Side chains at the interface of a minibinder and a PTS subunit IIB

The starting design is a 93-residue minibinder that lays its first and third helices against subunit IIB of a bacterial PTS sugar transporter. All structures and effects on binding described here come from a prediction model, so they are plausible guesses rather than measurements.

Target sequence: MKNILLLCNGGMSTSLLVTKMKAYADSIGFECSIEAKPSAFVSKKKPEVDVILIGPQIRHQLKSIKLSVDPIPVEAIDMVAYGMMDGKKVIERVIELTSS

Starting design: NEQQEREERITKSDVKKYMELLNMLKDLVKNDKKASKLIKQVIKDFKKVARKSFSYIEKGKKMPLKEFRKLFEDFLEKNKKSMMKVFKAIENQ

Predicted structure:
């Protein structure tokens, strides 16, 4: 079971991406939970999650978020995957980031 | 999950966030004439989706995510080849 936190401002593109991520994860038997929160969510409290993905709109916050939540892996969502709602590509990257 | 998706509503801010991504792509290929033309066409098409959404919202209604999803998925399918060419141009820079 891997807990995935997406930091973004929400909206339809995040909801659709999460839906496609869950569909792909289920199809390959990857047990995960996915929550989407605004980036301020982590500035007050370190979350209890396995990986944090940030939306491309807040990519400029990547370094500060990494410092705030170390040693949780933090990565910006690939712009192609986000723009095309490629849930498979996102989940494949999560598996790589959480394999150790 | 489908029930959760059906109950969500969209706002003008939600639509604007995807427009921000498209504008980021446009900036990244500004020195590539072919890719700039393609992304400008993609942005023009997405503006039609945004106008339909904003017209719905301005009448005091909140557009269900399911209805917006159909418009958005049609937009993506229409523009898939153009988007992939834009992404390839970014990769080759």
């Amino acid at each position: 079971m891997k807990n995935i936190l997406l930091l973004c401002n929400g909206g339809m593109s995040t909801s659709l991406l999460v839906t496609k991520m869950k569909a792909y994860a289920d199809s390959i038997g990857f047990e995960c939970s996915i929550e989407a929160k605004p980036s301020a969510f982590v500035s007050k409290k370190k979350p209890e999650v396995d990986v944090i993905l940030i939306g491309p709109q807040i990519r400029h916050q990547l370094k500060s978020i990494k410092l705030s939540v170390d040693p949780i892996p933090v990565e910006a969502i690939d712009m192609v995957a986000y723009g095309m709602m490629d849930g498979k590509k996102v989940i494949e990257r999560v598996i790589e980031l959480t394999s150790s | 999950n489908e029930q959760q998706e059906r109950e969500e509503r969209i706002t003008k801010s939600d639509v604007k966030k995807y427009m921000e991504l498209l504008n980021m792509l446009k900036d990244l290929v500004k020195n590539d004439k072919k890719a700039s033309k393609l992304i400008k066409q993609v942005i023009k098409d997405f503006k039609k989706v945004a106008r339909k959404s904003f017209s719905y919202i301005e009448k005091g209604k909140k557009m269900p995510l399911k209805e917006f999803r159909k418009l958005f998925e049609d937009f993506l399918e229409k523009n898939k080849k153009s988007m992939m060419k834009v992404f390839k141009a970014i990769e080759n820079q």

The binder's first helix runs past target Asn9, Pro56 and Gln57, while its third rests on target Leu16. Both reach Met12 and a methionine-rich stretch of the target, from Met79 to Met85. Each design below is made from, and compared with, the best so far, called the incumbent.

The first design combines Leu21Phe and Arg69Tyr. Leu21, in the first helix, touches target Pro56 and Tyr82; Arg69, in the third, touches target Leu16. Predicted affinity is much higher, and both mutations are carried forward. The old contacts persist, and Phe21 also reaches target Met79 and Gly83. Its ring probably fills this hydrophobic site better, though either mutation could contribute.

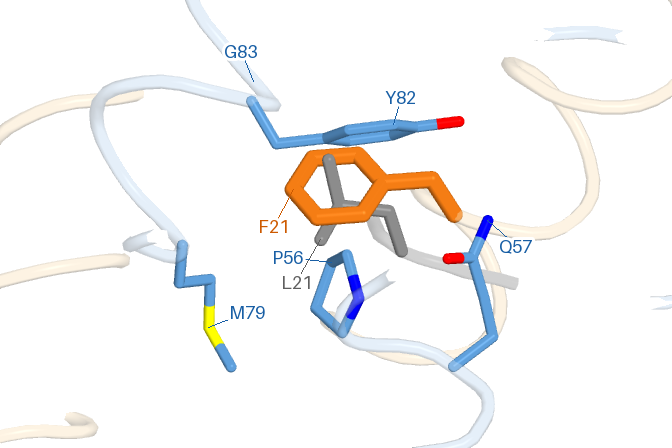
Leu21Phe beside target Pro56, Met79, Tyr82 and Gly83, with the old side chain gray, the new one orange and target residues blue. Dashes in these pictures mark polar contacts in a single prediction; the description keeps to bonds found in a majority of the models.

Next, Phe21Ile replaces that ring, and Leu28Val shortens a side chain lying on target Met79. The pair is predicted to weaken binding greatly. Val28 keeps its contact, but Ile21 trades target Met79 and Gly83 for Gln57, and the binder shifts. The smaller residues may be unable to span the site.

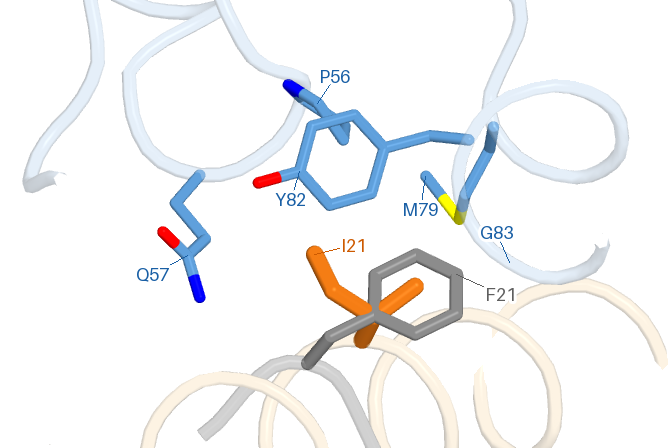
Phe21Ile among target Pro56, Gln57, Met79, Tyr82 and Gly83.

Ile10Val alters a residue with no steady target contact, while Met84Val alters the binder's own Met84, which touches target Val80. Predicted affinity is lower. Neither valine holds a steady contact, so the lost reach to Val80 is a plausible cause.

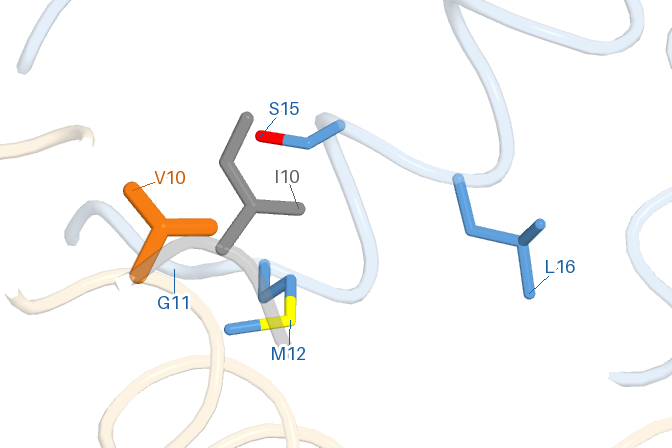
Ile10Val with target Gly11, Met12, Ser15 and Leu16.

In the third helix, Phe72Val changes a ring resting on target Leu16 and Met85, and Met83Ile changes a neighbor of target Met84. Predicted affinity is about the same, and the incumbent stays. Val72 still meets Leu16 and Ile83 still meets target Met84, suggesting that position 72 can do without a ring.

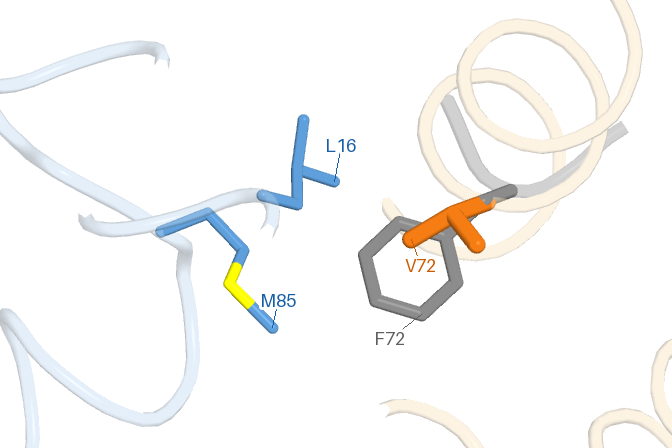
Phe72Val next to target Leu16 and Met85.

Tyr69Glu and Phe87Glu put acids in place of aromatics, the former on target Leu16 and the latter on target Met79, Val80 and Met84. This is predicted to diminish binding sharply. The binder moves, Glu69 hardly reaches Leu16, and Glu87 leaves both methionines. Its salt bridge to target Lys89 apparently cannot offset the lost packing and the like charge of target Asp78 nearby.

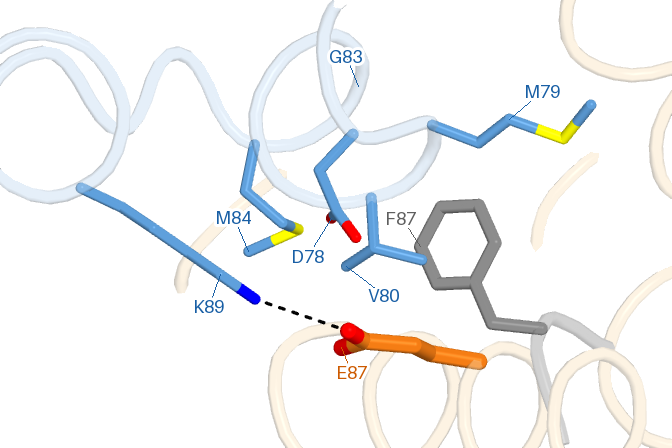
Phe87Glu with target Asp78, Met79, Val80, Met84 and Lys89.

Phe21Ile now comes alone, removing the ring that touches target Pro56, Met79, Tyr82 and Gly83. Predicted affinity is far lower. Ile21 meets only target Gln57 and Tyr82. This mutation is thus costly even without Leu28Val, probably because a short, branched side chain covers less of the site.

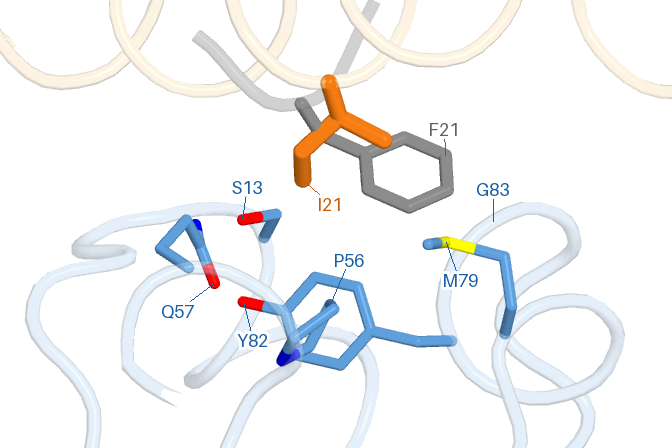
Phe21Ile with target Ser13, Pro56, Gln57, Met79 and Tyr82.

The next design pairs Lys17Thr with Lys80Phe. Lys17 hydrogen-bonds to the backbone of target Asn9, and Lys80 lies against target Met84. Predicted binding is essentially unchanged, so neither is kept. Thr17 bonds through its backbone to target Gln57, and Phe80 takes over the Met84 contact with no evident advantage over lysine's hydrocarbon stem.

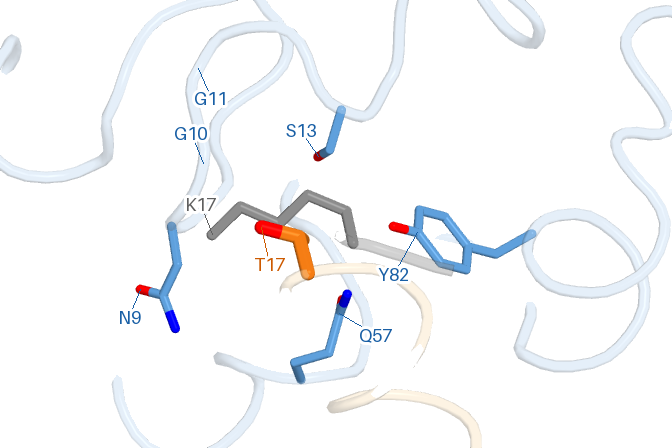
Lys17Thr near target Asn9, Gly10, Gly11, Ser13 and Gln57.

Leu25Val and Leu76Ala trim leucines that touch target Met79 and Met84, respectively. Together they are predicted to weaken binding. Val25 has no steady partner and Ala76 only grazes Met84. New contacts elsewhere, with target Leu16, Thr19 and Lys20, seem a poor exchange for covering the methionines.

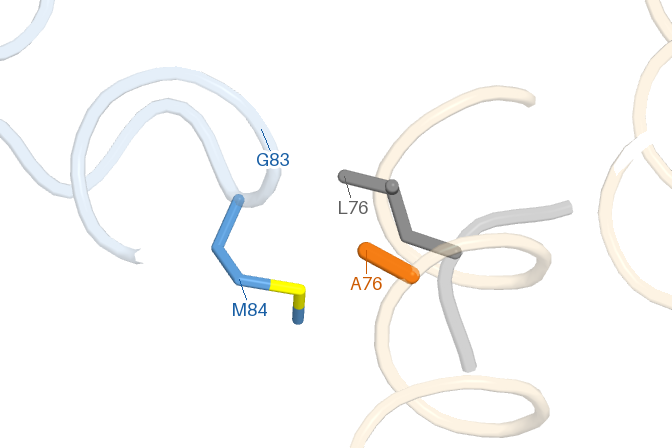
Leu76Ala beside target Gly83 and Met84.

Leu76Gly and Lys80Arg both change residues that lean on target Met84. Here predicted affinity is much lower. Arg80 maintains the contact, but Gly76 all but loses it. Glycine offers no side chain and tends to destabilize helices, making it the likelier cause.

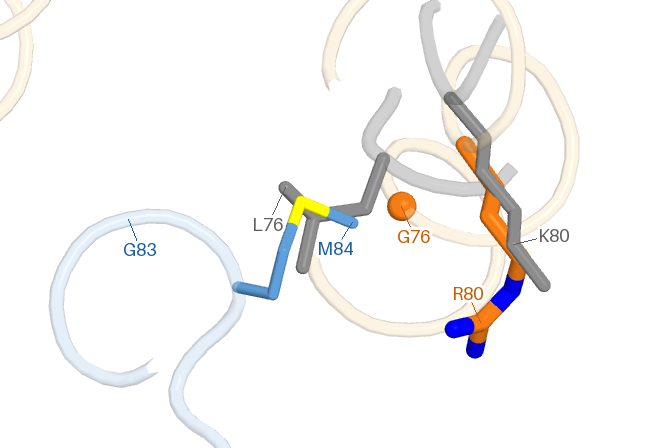
Leu76Gly and Lys80Arg beside target Gly83 and Met84.

Tyr18His comes with Ile90Tyr. Tyr18 touches target Gly83 and Met85 and hydrogen-bonds to the Gly83 backbone, whereas Ile90 only brushes target Met79. The design is predicted to diminish binding. Tyr90 settles against Met79, but His18 contacts target Ser13 instead of its former partners, perhaps being too short to make tyrosine's hydrogen bond.

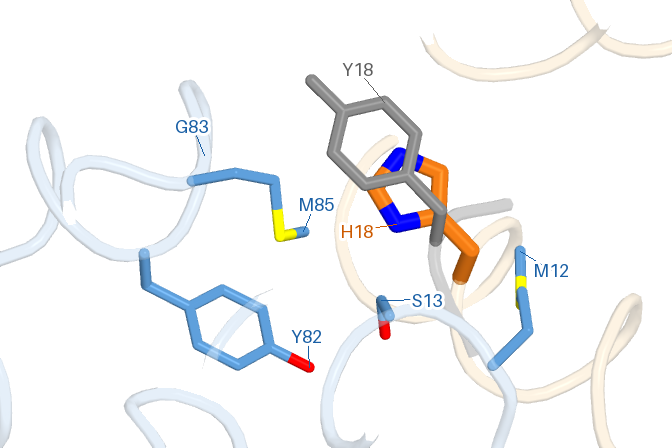
Tyr18His with target Met12, Ser13, Gly83 and Met85.

Asp14Arg reverses a charge at the fringe of target Ser13, Thr14 and Ser15, and Met83Trp enlarges a residue on target Met84. Predicted affinity is far lower. Arg14 reaches target Met12 and Trp83 stays on Met84, but binder Phe21 and Leu25 lose target Met79. The added bulk may disturb the seating of the first helix.

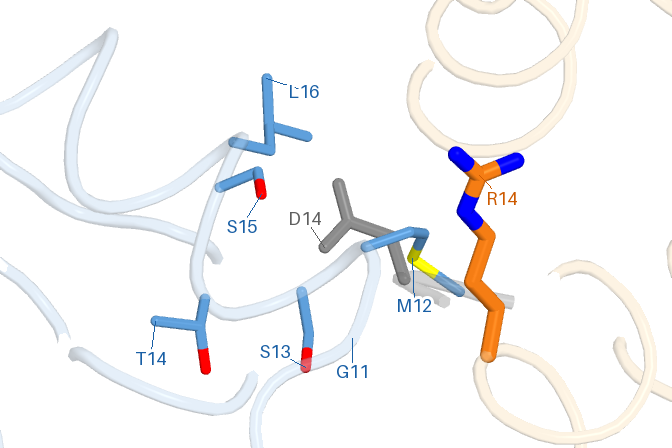
Asp14Arg along target residues Gly11 to Leu16.

Tyr69Phe removes the hydroxyl from the ring on target Leu16, while Phe87Gln replaces the ring on target Met79, Val80 and Met84. These mutations are predicted to weaken binding. The binder shifts, with Phe69 still on Leu16. Gln87 keeps Val80 and hydrogen-bonds to target Asp78 but, like glutamate, leaves the methionines, which suggests that this position needs a hydrophobic group.

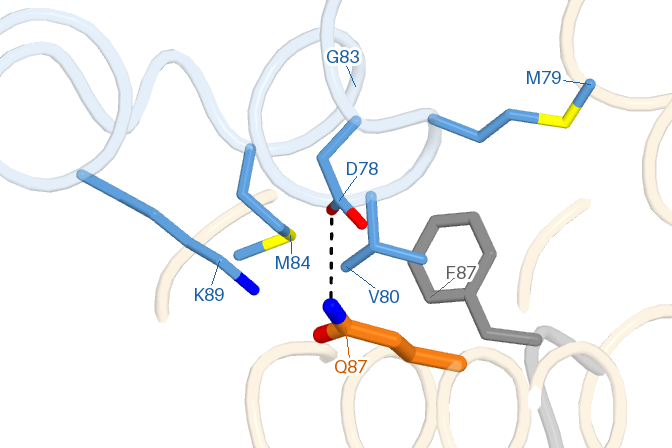
Phe87Gln with target Asp78, Met79, Val80 and Met84.

Lys80Glu and Met83Leu again vary the binder residues around target Met84. Predicted affinity comes out lower. Both new side chains still touch that methionine, and binder Asp14 gains a hydrogen bond to target Ser13, so the contacts do not explain the result.

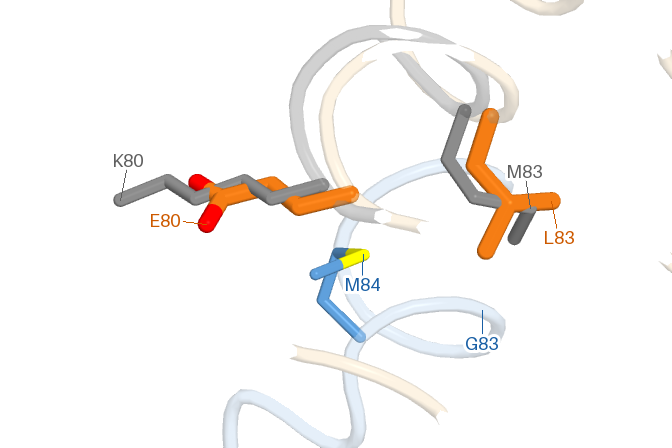
Lys80Glu and Met83Leu next to target Gly83 and Met84.

Lys17Glu, on its own, reverses the charge of the residue bonded to the backbone of target Asn9. It is predicted to boost binding and joins the incumbent. Glu17 hydrogen-bonds to the backbone of target Gly10, Gly11, Ser13 and Thr14, and to the Ser13 and Thr14 side chains. Backbone amides and hydroxyls can cradle an anion, which probably explains the gain.

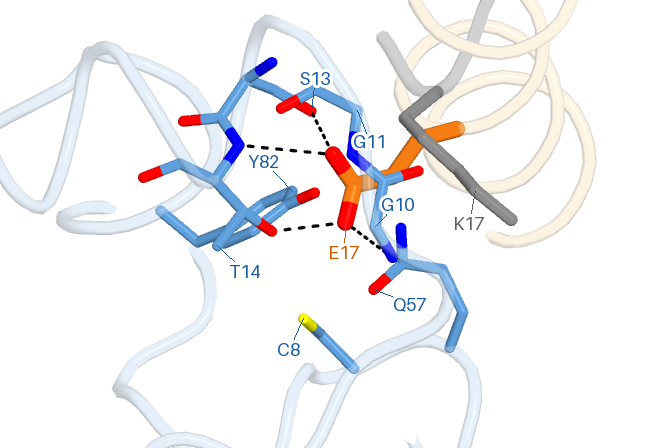
Lys17Glu at target Gly10, Gly11, Ser13, Thr14 and Gln57.

Glu17Arg then replaces the acid in that loop, while Leu25Met changes a contact with target Met79. Predicted affinity is roughly level, and the incumbent stands. Arg17 retains only the bond from its backbone to target Gln57, and Met25 has no steady contact. New hydrogen bonds from binder Asp14 and Tyr69 to the target backbone at Leu16 and Ser15 may compensate.

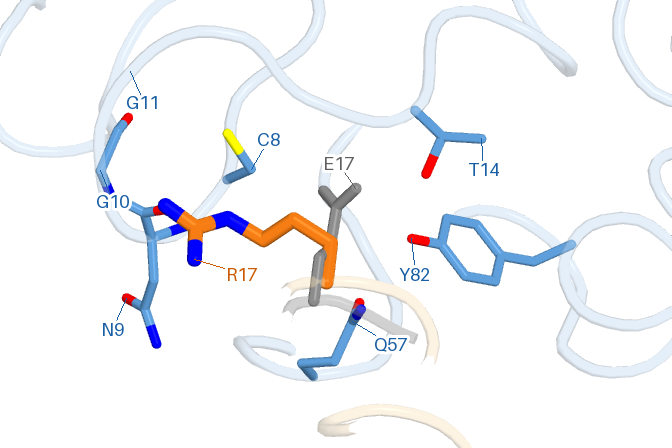
Glu17Arg near target Asn9, Gly10, Gly11, Thr14 and Gln57.

Phe21Leu and Met24Phe move the aromatic ring one turn along the helix. Both old residues touch target Pro56 and Met79, and Phe21 also meets target Gln57, Tyr82 and Gly83. The exchange is predicted to weaken binding severely. The binder shifts, leaving Leu21 on Tyr82 and Gly83 and Phe24 on Gln57. Neither covers Pro56 or Met79, so the ring's placement appears to matter.

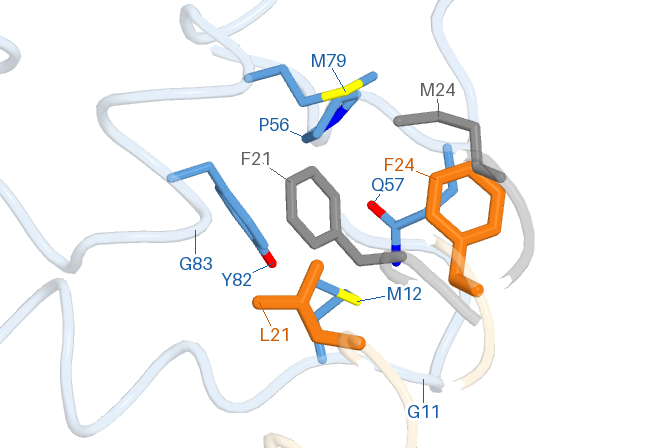
Phe21Leu and Met24Phe with target Pro56, Gln57, Met79, Tyr82 and Gly83.

Phe72Met is paired with Glu73Gln. In the incumbent, Phe72 touches target Met12, Leu16 and Met85, and Glu73 forms a salt bridge with target Lys20. Predicted affinity is higher, and both mutations are kept. Met72 touches only Leu16 and the salt bridge is gone, so local contacts do not explain the gain. It may come from binder Asp14, which now hydrogen-bonds to target Ser15.

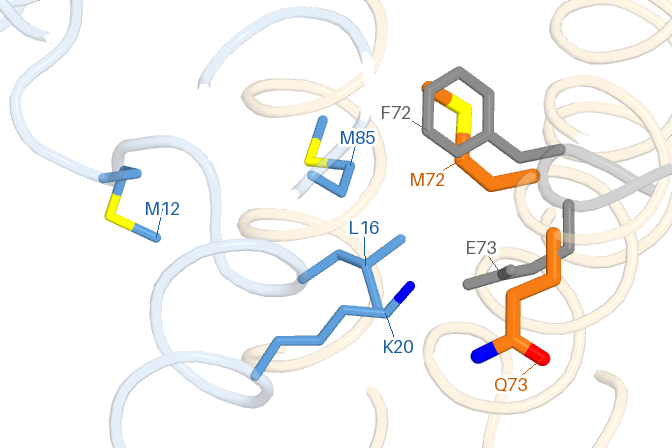
Phe72Met and Glu73Gln with target Met12, Leu16, Lys20 and Met85.

Ile10Pro is tried with Glu17Arg. Ile10 now touches target Met12, while Glu17 sits against target Cys8 and Ser13 and bonds to the Gly10 backbone. The combination is predicted to diminish binding. Pro10 merely skims target Ser15, and Arg17 keeps Cys8 but bonds to the backbone of target Asn9. Since the earlier arginine design held level, proline's strain on the helix may contribute.

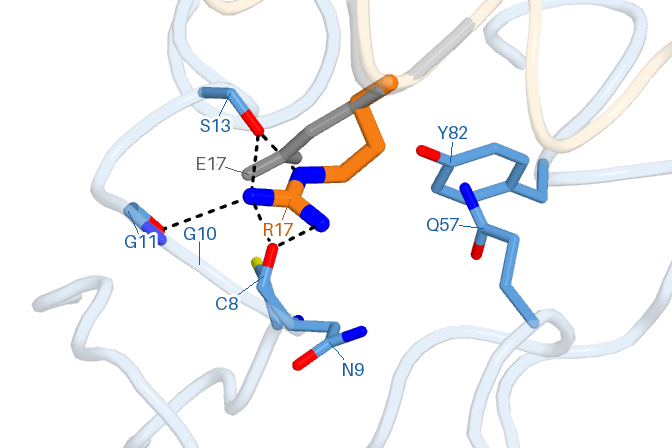
Glu17Arg beside target Cys8, Asn9, Gly10, Ser13 and Gln57.

Phe21Tyr adds a hydroxyl to the ring among target Pro56, Gln57, Met79, Tyr82 and Gly83, and Leu65Met alters a residue in faint contact with target Ser15. Predicted affinity is lower. Tyr21 keeps those neighbors and hydrogen-bonds to the Met79 and Gly83 backbone, but Met65 has no steady contact and binder Asp14 loses Ser15. That loss, or the cost of burying a hydroxyl, may outweigh the new bonds.

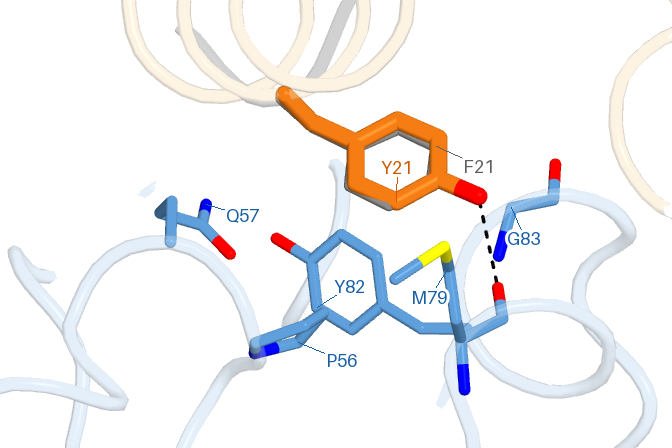
Phe21Tyr among target Pro56, Gln57, Met79, Tyr82 and Gly83.

The best design overall carries Lys17Glu, Leu21Phe, Arg69Tyr, Phe72Met and Glu73Gln. Its predicted affinity is far higher than that of the start, and its interface is modelled with confidence.

Final design: NEQQEREERITKSDVKEYMEFLNMLKDLVKNDKKASKLIKQVIKDFKKVARKSFSYIEKGKKMPLKEFYKLMQDFLEKNKKSMMKVFKAIENQ

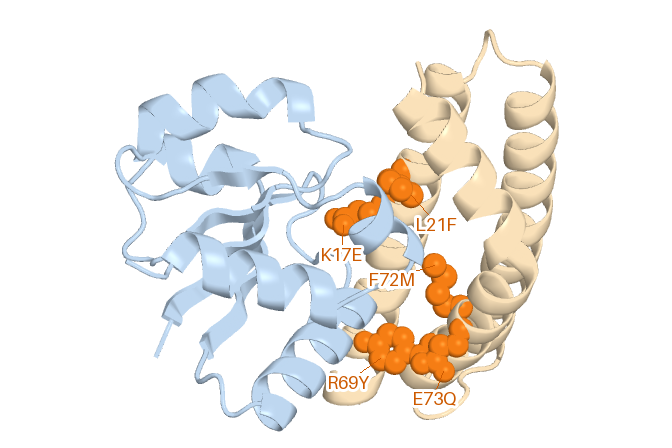
The final complex, with the target pale blue, the binder pale orange and side chains that differ from the start as orange spheres.

Against this target, the predictions favor broad hydrophobic cover of Pro56 and the stretch from Met79 to Met85. On the binder, phenylalanine at 21 has the clearest support. Paired mutations also point to a large nonpolar residue at 87, leucine at 76, methionine at 84 and a hydrogen-bonding tyrosine at 18, with Met24, Leu25 and Leu28 surrounding target Met79.

On the polar side, the predictions favor glutamate at binder position 17, facing the target loop around Gly10, although a design without it can hold level. Binder Asp14 and Tyr69 hydrogen-bond to target Ser15, and a nonaromatic hydrophobic residue serves at 72. The changes to avoid, mostly judged in pairs, are aliphatic residues or tyrosine at 21, polar residues at 87, very small ones at 76, proline at 10, and added bulk at 14 and 83 together. Extra hydrogen bonds or salt bridges do not reliably raise predicted affinity, especially when hydrophobic packing is given up to make them.